Nanobody variants against a bacterial toxin 50 domain

This site on the bacterial toxin 50 domain-containing protein of Mobiluncus mulieris mixes nonpolar side chains with acidic and basic ones, spread over strands and loops. The chemical problem is to cover the greasy parts while leaving each charge with either water or a partner. The binder here is a nanobody (VHH). Every statement about binding rests on a computed assessment of predicted structures, with nothing measured.

Target sequence: MSKPRSNLYDYDKKEPREVRGFTTAVHYGKQIKHMPGKKGYDPSKSPVTLDIVEIQRLIDRKAGTGKWCKPNKEVIDFRQIIGFFKDDSGIFALPTTRATIHYSKTGCHLVPAAPKE

Starting nanobody: QVQLQESGGGLVQPGGSLRLSCAASGFPINVFAVGWVRQAPGEGREWVSAIDGDGDSTYYADSVKGRFTIARDNVKNTLYLLMDSLKSDDTAVYYCARAGRDSQNPDRGKVYWGQGTQVTVSS

Here is the predicted structure of the unmutated complex.
């Protein structure tokens, strides 16, 4: 291993685990586009109402246990409200416990998904 | 076709009560997450309450906790919002909403809503 992850990683775990060859480390820049109050927040996107530390903790615990809708996207019911789901109109938002993990080579991030059925 | 029709709004004095109804057609009310959203004049939309599809979990905005109750009647296919201890801040158009589904893109999809019912709490 060349070096440890950045300050977002829990150092009781020496390396972030991988899922399908993707790191489970949160990509800060992508995640904050969904986080109200962060510089770079995009209000047209479905908001996540957890902080980065809690997001990383949930991903560490649940990544790989969900349903894959794309090779790099996994839907998980976190069984707690993680944010609000908006459709493309952005007119209404509903609370949701479900999110898609979007994986990439440089990290992953949560996007709120439609509430469970 | 999915349709939602709100009713039961009206004029009420502070401290009063109302029951809003949302008649659902085109889907079973007990399968999808459904909820209430409101919009006061000149304001953005604010979520009020929701109930998830399995019916075990209900959610309330902090501004209405302890005063409002969400419920559904599977026989009448109807969602309710029981509103007690109404305040002038509760004046708004109330919309019933249902999340859509998209199995290929579950973080996309459509939210369905009705035309709304006006609630006015006047001093």
């Amino acid at each position: 291993m060349s070096k440890p992850r950045s300050n977002l990683y829990d150092y009781d775990k020496k390396e972030p685990r991988e899922v399908r060859g993707f790191t489970t480390a949160v990509h800060y820049g992508k995640q904050i586009k969904h986080m109200p109050g962060k510089k770079g927040y995009d209000p047209s996107k479905s908001p996540v109402t957890l902080d980065i530390v809690e997001i990383q903790r949930l991903i560490d615990r649940k990544a790989g246990t969900g349903k894959w809708c794309k090779p790099n996207k996994e839907v998980i019911d976190f069984r707690q409200i993680i944010g609000f789901f908006k459709d493309d109109s952005g007119i209404f938002a509903l609370p949701t416990t479900r999110a898609t993990i979007h994986y990439s080579k440089t990290g992953c991030h949560l996007v709120p998904a439609a509430p469970k059925e | 076709q999915v349709q939602l029709q709100e009713s039961g709004g009206g004029l009420v004095q502070p401290g009063g009560s109302l029951r809003l109804s949302c008649a659902a057609s085109g889907f079973p009310i007990n399968v999808f997450a459904v909820g209430w959203v409101r919009q006061a004049p000149g304001e953005g939309r604010e979520w009020v309450s929701a109930i998830d599809g399995d019916g075990d979990s209900t959610y309330y905005a902090d501004s209405v906790k302890g005063r409002f109750t969400i419920a559904r009647d599977n026989v009448k296919n109807t969602l309710y919002l029981l509103m007690d201890s109404l305040k002038s801040d509760d004046t708004a158009v109330y919309y019933c909403a249902r999340a859509g589904r998209d199995s290929q893109n579950p973080d996309r999809g459509k939210v369905y809503w009705g035309q709304g019912t006006q609630v006015t709490v006047s001093s």

Numbering runs sequentially along each chain. At the start, the nanobody's framework residues Val37, Arg45, Tyr95 and Trp113 gather around target Ile91 and Phe92. In CDR3, Pro106 rests against target Cys69 and Val75, Asp107 hydrogen-bonds to target Thr100 and His102, and Arg101 and Arg108 form salt bridges with target Glu117 and Asp88, respectively. Each design is compared with its parent, the best design up to that point.

The first design, A33I/V34M/D52S/S103P, is predicted to bind far better and becomes the parent. In CDR1, Ile33 keeps alanine's contact with target Pro115 and also reaches Glu117. In CDR2, Asp52 lay against target Lys116, which serine only grazes. Binder Met34 makes no steady contact, and position 103 just brushes target Cys69 with either side chain. Framework Trp47 moves from target Phe84 and Pro95 to Phe92 and Ala93. Better nonpolar packing is a plausible cause, but no single replacement can take the credit.

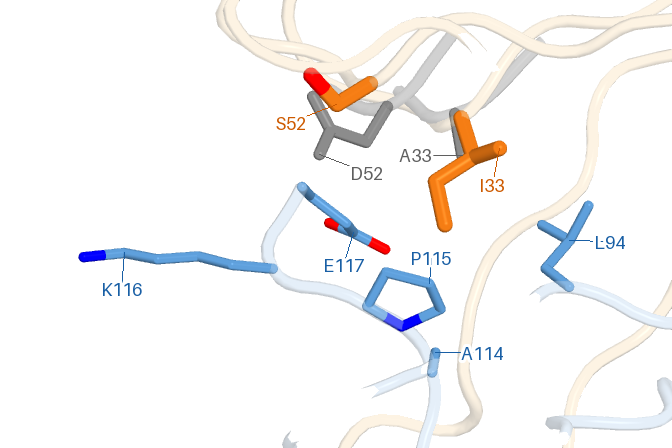
A33I/D52S near target Pro115, Lys116 and Glu117, with the old binder overlaid on the new pose, old side chains gray, new ones orange and target residues blue. Each close-up shows one of several predicted models, with close polar atoms joined by dashes; some don't hold up in repeat predictions, and the text doesn't count them.

A50S/Q104F/R108T/G109F is predicted to bind far worse. The complex cannot be modelled reliably, so only the parent's contacts offer clues. There, binder Ala50 touches target Leu94, while binder Gln104 skims target Cys69 and Lys70. Target Asp88 is held by a salt bridge from binder Arg108 and by hydrogen bonds from the Gly109 backbone. Removing the charge and crowding the glycine position could undo that arrangement.

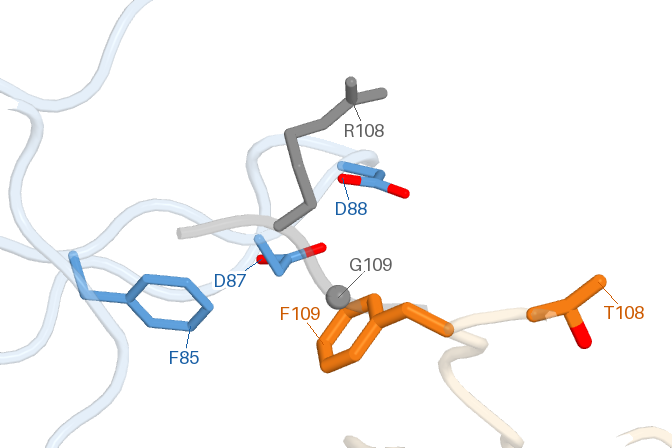
R108T/G109F laid onto the parent's pose beside target Phe85, Asp87 and Asp88.

P106V alone also gives far worse predicted binding. In the parent, binder Pro106 fits against target Cys69 and Val75 and makes a main-chain hydrogen bond with target Ala114; with valine, no dependable pose emerges. Valine is similarly small and nonpolar, which suggests that the ring's shape and its restraint on the CDR3 backbone matter.

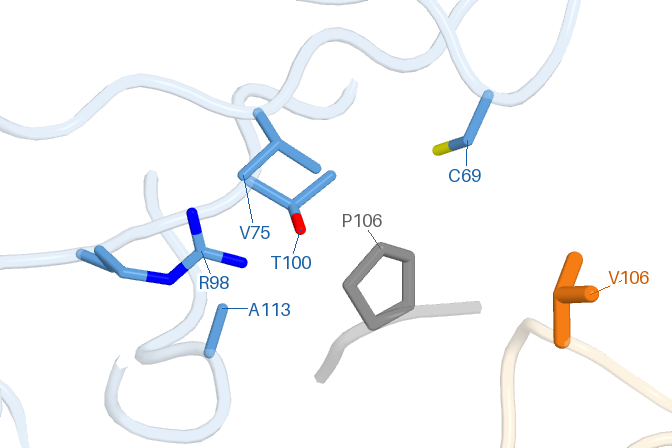
P106V laid onto the parent's pose near target Cys69, Val75 and Ala113.

With V111L, the nanobody is predicted to bind better, and the replacement is carried forward. Binder Val111 already touches target Asp87 and Phe92. Leucine keeps both and extends to target Ile91, so its extra carbon probably covers more of this loop's nonpolar surface. The gain comes despite a lost hydrogen bond between binder Asn105 and target Lys73.

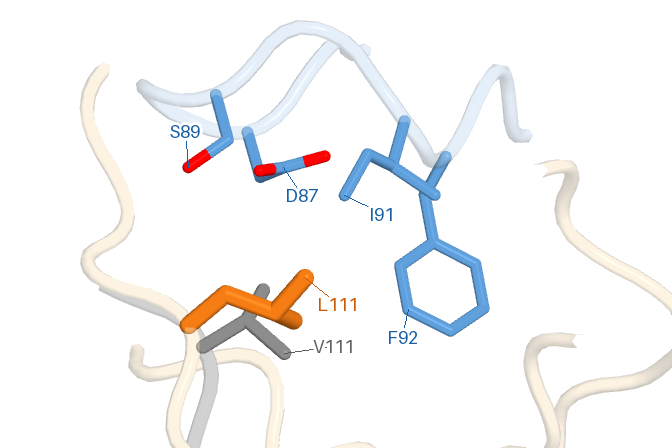
V111L with target Asp87, Ser89, Ile91 and Phe92.

K110N leaves predicted binding about the same, and the parent stays. Both lysine and asparagine make only glancing contact with target Asp88. A positive charge near an acid apparently adds little unless the two actually pair.

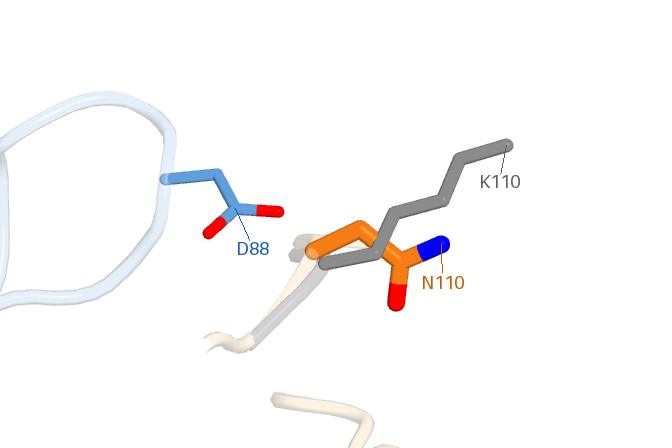
K110N beside target Asp88.

The combination I33T/G35T/G53Y/G109L is predicted to bind far worse, and it has no convincing docked position. Threonine brings a hydroxyl to where binder Ile33 meets target Leu94 and Pro115. Side chains also appear at binder Gly35, near target Phe92, at Gly53, near target Glu117, and at Gly109, whose backbone bonds to target Asp88. Glycine allows close approaches and unusual backbone angles, so crowding or loop distortion is plausible, though the cause cannot be localized.

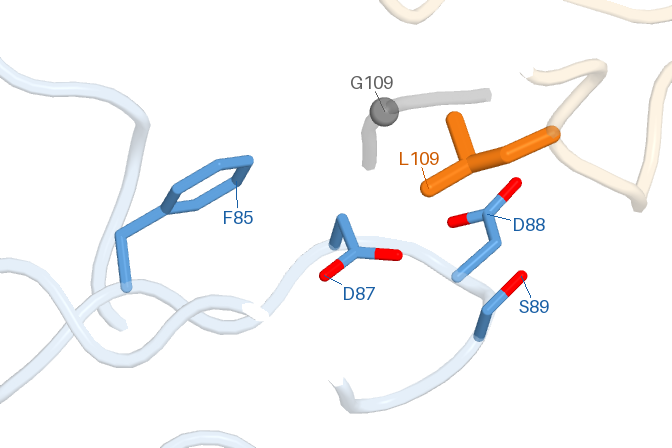
G109L laid onto the parent's pose near target Phe85, Asp87, Asp88 and Ser89.

For R108H, the prediction is far worse binding. Binder Arg108 lies against target Asp88, whereas the shorter, mostly neutral histidine finds no lasting contact. Its neighbor Asp107 also loses packing against target Thr100 and Ala113. Arginine's reach and charge seem to help seat this whole stretch of CDR3.

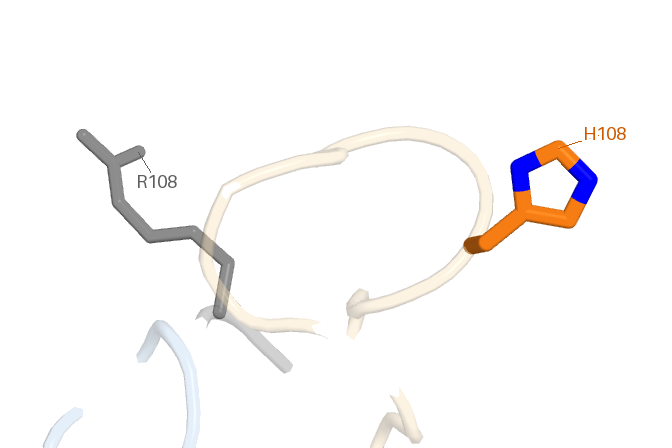
R108H with the old binder overlaid on the new pose and no target residue near enough to draw.

I33M is predicted to bind far worse as well. Binder Ile33 touches target Leu94 and Pro115, but methionine retains only Pro115. The nanobody shifts, with its Trp47 leaving target Ile91 and Leu94 for Phe84 and Pro95, and its Val37 losing target Ile91. Since both side chains are hydrophobic, the difference probably lies in shape, with compact, branched isoleucine fitting better than a long flexible chain.

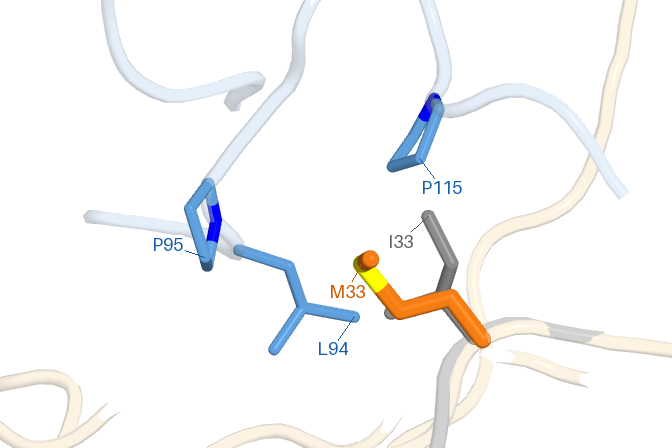
I33M near target Leu94, Pro95 and Pro115, with the old binder overlaid on the new pose.

L111I makes predicted binding far worse. Isoleucine keeps target Asp87 and Phe92 but misses Ile91, as valine did. Binder Ala50 also loses target Phe92, and binder Asp107 loses its hydrogen bond to target Thr100. Valine and isoleucine both branch next to the backbone, so leucine's more distant fork may be what suits this spot.

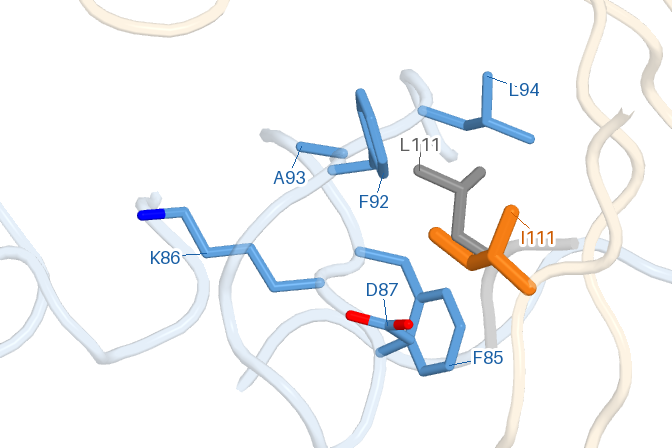
L111I near target Phe85, Asp87 and Phe92, with the old binder overlaid on the new pose.

The A99I design is predicted to bind better and takes over as parent. Binder Ala99 touches only target Phe92, while isoleucine spans Phe85 and Phe92, presumably filling space beside the aromatic rings. Binder Ser52 also gains contact with target Glu117. The hydrogen bond from binder Asp107 to target Thr100 disappears here too, so its loss alone is unlikely to explain the L111I result.

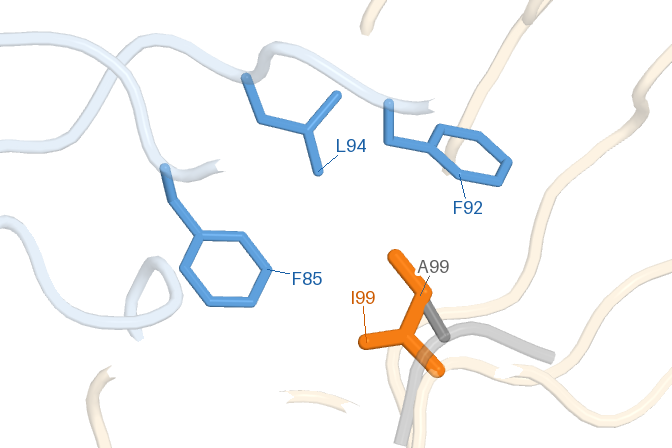
A99I with target Phe85, Phe92 and Leu94.

Y59H is predicted to bind far worse than this new parent. In CDR2, Tyr59 lies across target Leu94, Pro95 and Pro115. With histidine, the nanobody docks differently, and the residue meets target Thr49, Ile81 and Phe84 instead. The smaller, more polar ring probably cannot replace tyrosine's broad face against leucine and proline.

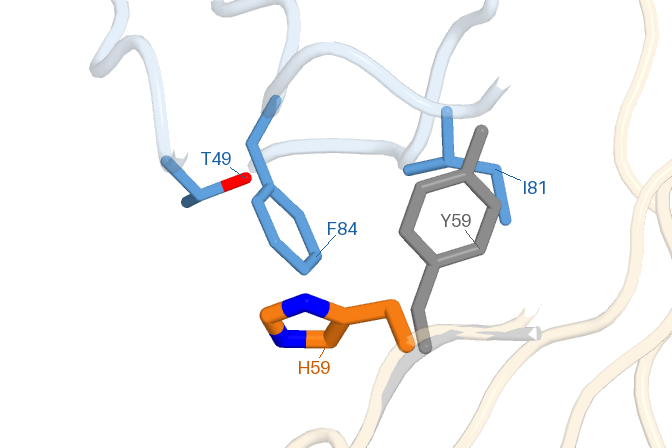
Y59H near target Thr49, Ile81 and Phe84, with the old binder overlaid on the new pose.

Together, A50V/P103L/D107G/G109K give worse predicted binding. Glycine gives up binder Asp107's hydrogen bond to target His102 and its packing against target Thr100, Val111 and Ala113. In a different binding orientation, binder Lys109 pairs with target Glu117, in place of glycine's backbone bonds to Asp88. Binder position 50 moves from target Phe92 and Leu94 to Ile81, Phe84 and Pro95, and binder Leu103 has no stable contact. The new salt bridge evidently does not make up for the losses.

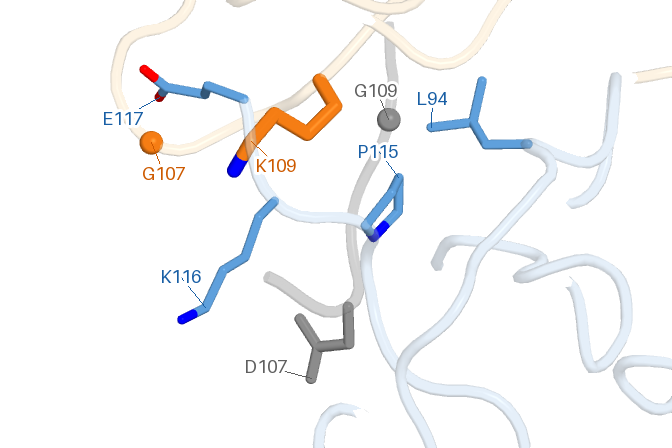
D107G/G109K with target Leu94, Pro115, Lys116 and Glu117, the old binder overlaid on the new pose.

G53R/P103W/D107N/L111R is predicted to bind far worse. The larger side chains do find partners: binder Arg53 meets target Glu117, and Trp103 meets target His102. Binder Arg111 forms a salt bridge with target Asp87 and a hydrogen bond with Ser89, but abandons Ile91 and Phe92. As the pose shifts, binder Asn107 keeps none of aspartate's contacts, Ile99 loses target Phe85, and Pro106 loses target Cys69. New polar contacts appear to be poor compensation for the fitted ones they displace.

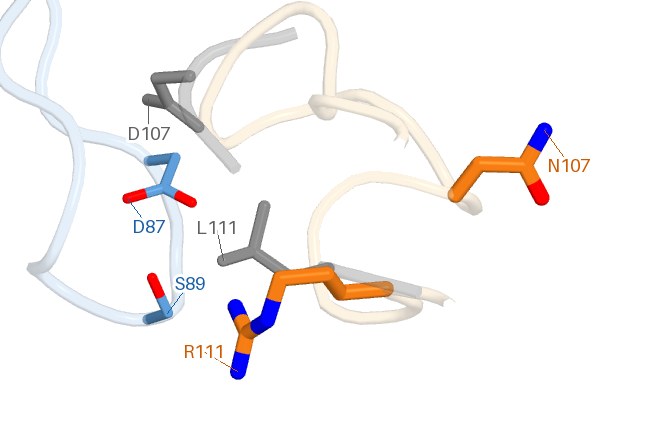
D107N/L111R with target Asp87 and Ser89, the old binder overlaid on the new pose.

With I33V/S52T/G53T/Q104S, binding is predicted to be worse. Binder Val33 still touches target Pro115. Binder Thr52 leaves target Glu117 for Pro115 and Lys116, bonding to the latter's backbone, and Thr53 grazes that same lysine. Serine loses binder Gln104's contact with target Lys70. The nanobody also shifts, breaking its Arg101 salt bridge to target Glu117 and bringing its Asp102 close to target Asp88. Those electrostatic costs may outweigh the added hydrogen bonding.

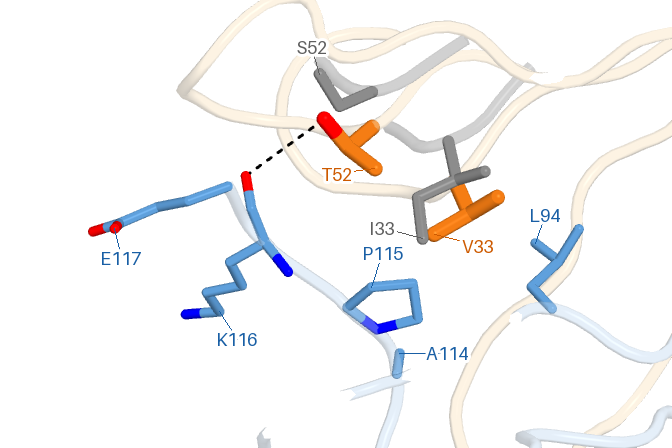
I33V/S52T with target Leu94, Pro115, Lys116 and Glu117.

On its own, R101S is predicted to bind far worse. The salt bridge from binder Arg101 to target Glu117 gives way to a serine hydrogen bond with that residue's backbone, and the nanobody adopts another pose. A long, positive side chain seems to be needed to hold the target's acidic end in this arrangement.

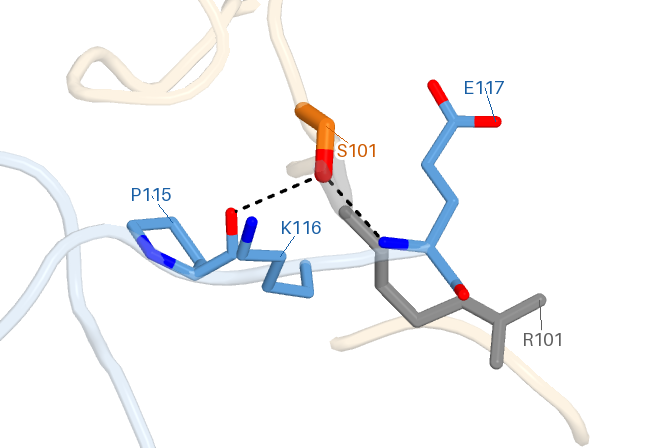
R101S near target Pro115, Lys116 and Glu117, with the old binder overlaid on the new pose.

Predicted binding is far worse for G35K/I99R/Q104M/G109H, which yields no trustworthy pose. In the parent, binder Gly35 and Ile99 sit by target Phe92, so lysine and arginine would put bulky charges against an aromatic surface. Histidine could disturb binder Gly109's backbone bonds to target Asp88, and methionine alters the residue touching target Lys70. Any of these might contribute.

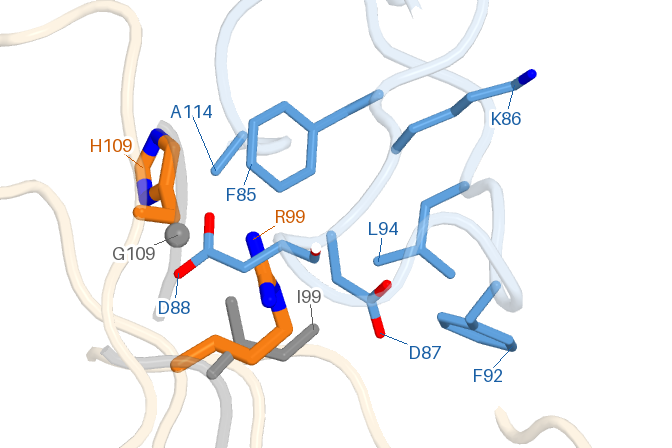
I99R/G109H with target Phe85, Asp87, Asp88, Phe92 and Leu94.

V31K/A50F/A97Y/K110N is likewise predicted to bind far worse, with its placement unresolved. K110N was neutral in an earlier parent, and binder Val31 only skims target Glu117. Suspicion therefore falls on binder Ala50, against target Phe92 and Leu94, and Ala97, against the same phenylalanine. Aromatic rings may not fit there, although neither replacement is tested alone.

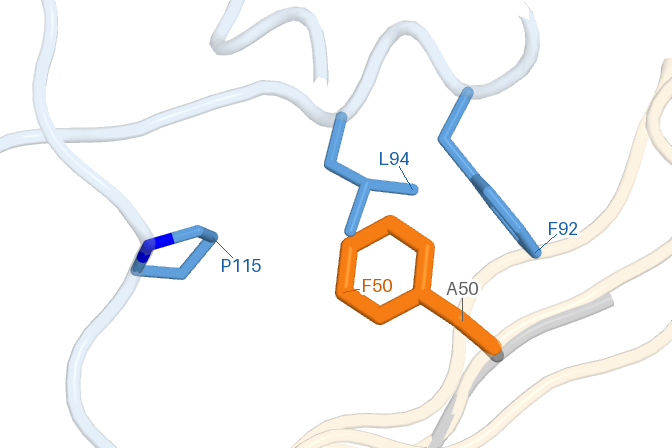
A50F laid onto the parent's pose near target Phe92, Leu94 and Pro115.

The best design overall carries A33I/V34M/D52S/A99I/S103P/V111L. It is predicted to bind far better than the start, and its interface is modelled with confidence.

Final nanobody: QVQLQESGGGLVQPGGSLRLSCAASGFPINVFIMGWVRQAPGEGREWVSAISGDGDSTYYADSVKGRFTIARDNVKNTLYLLMDSLKSDDTAVYYCARIGRDPQNPDRGKLYWGQGTQVTVSS

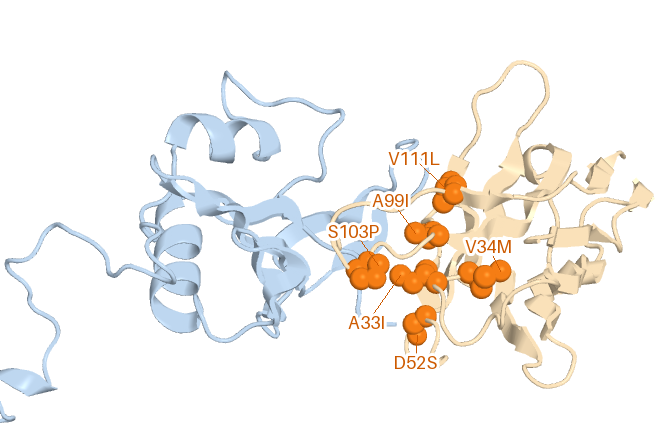
The whole final complex, with the target pale blue, the binder pale orange and side chains that differ from the start as orange spheres.

The predictions favor closely fitted nonpolar cover over target Phe85, Ile91, Phe92 and Leu94. On the binder, that means leucine at 111 and isoleucine at 99, supported by framework Val37, Trp47 and Trp113. Beside them, binder Tyr59 supplies a broad ring for target Leu94, Pro95 and Pro115, and branched Ile33 is preferred to methionine against Pro115.

Around that patch, the models favor binder arginines at 101 and 108 for target Glu117 and Asp88, and proline at 106 for target Cys69 and Val75. Binder Asp107, facing target His102, Gly109, bonded to target Asp88, and small residues at 35, 50 and 97 also look worth keeping, though that evidence comes only from combined replacements. The changes to avoid are charges or oversized rings beside target Phe92, shorter substitutes for the two arginines, and new polar contacts gained at the expense of existing packing. Even conservative replacements need care, since moving one methyl group at binder position 111 is enough to weaken predicted binding sharply.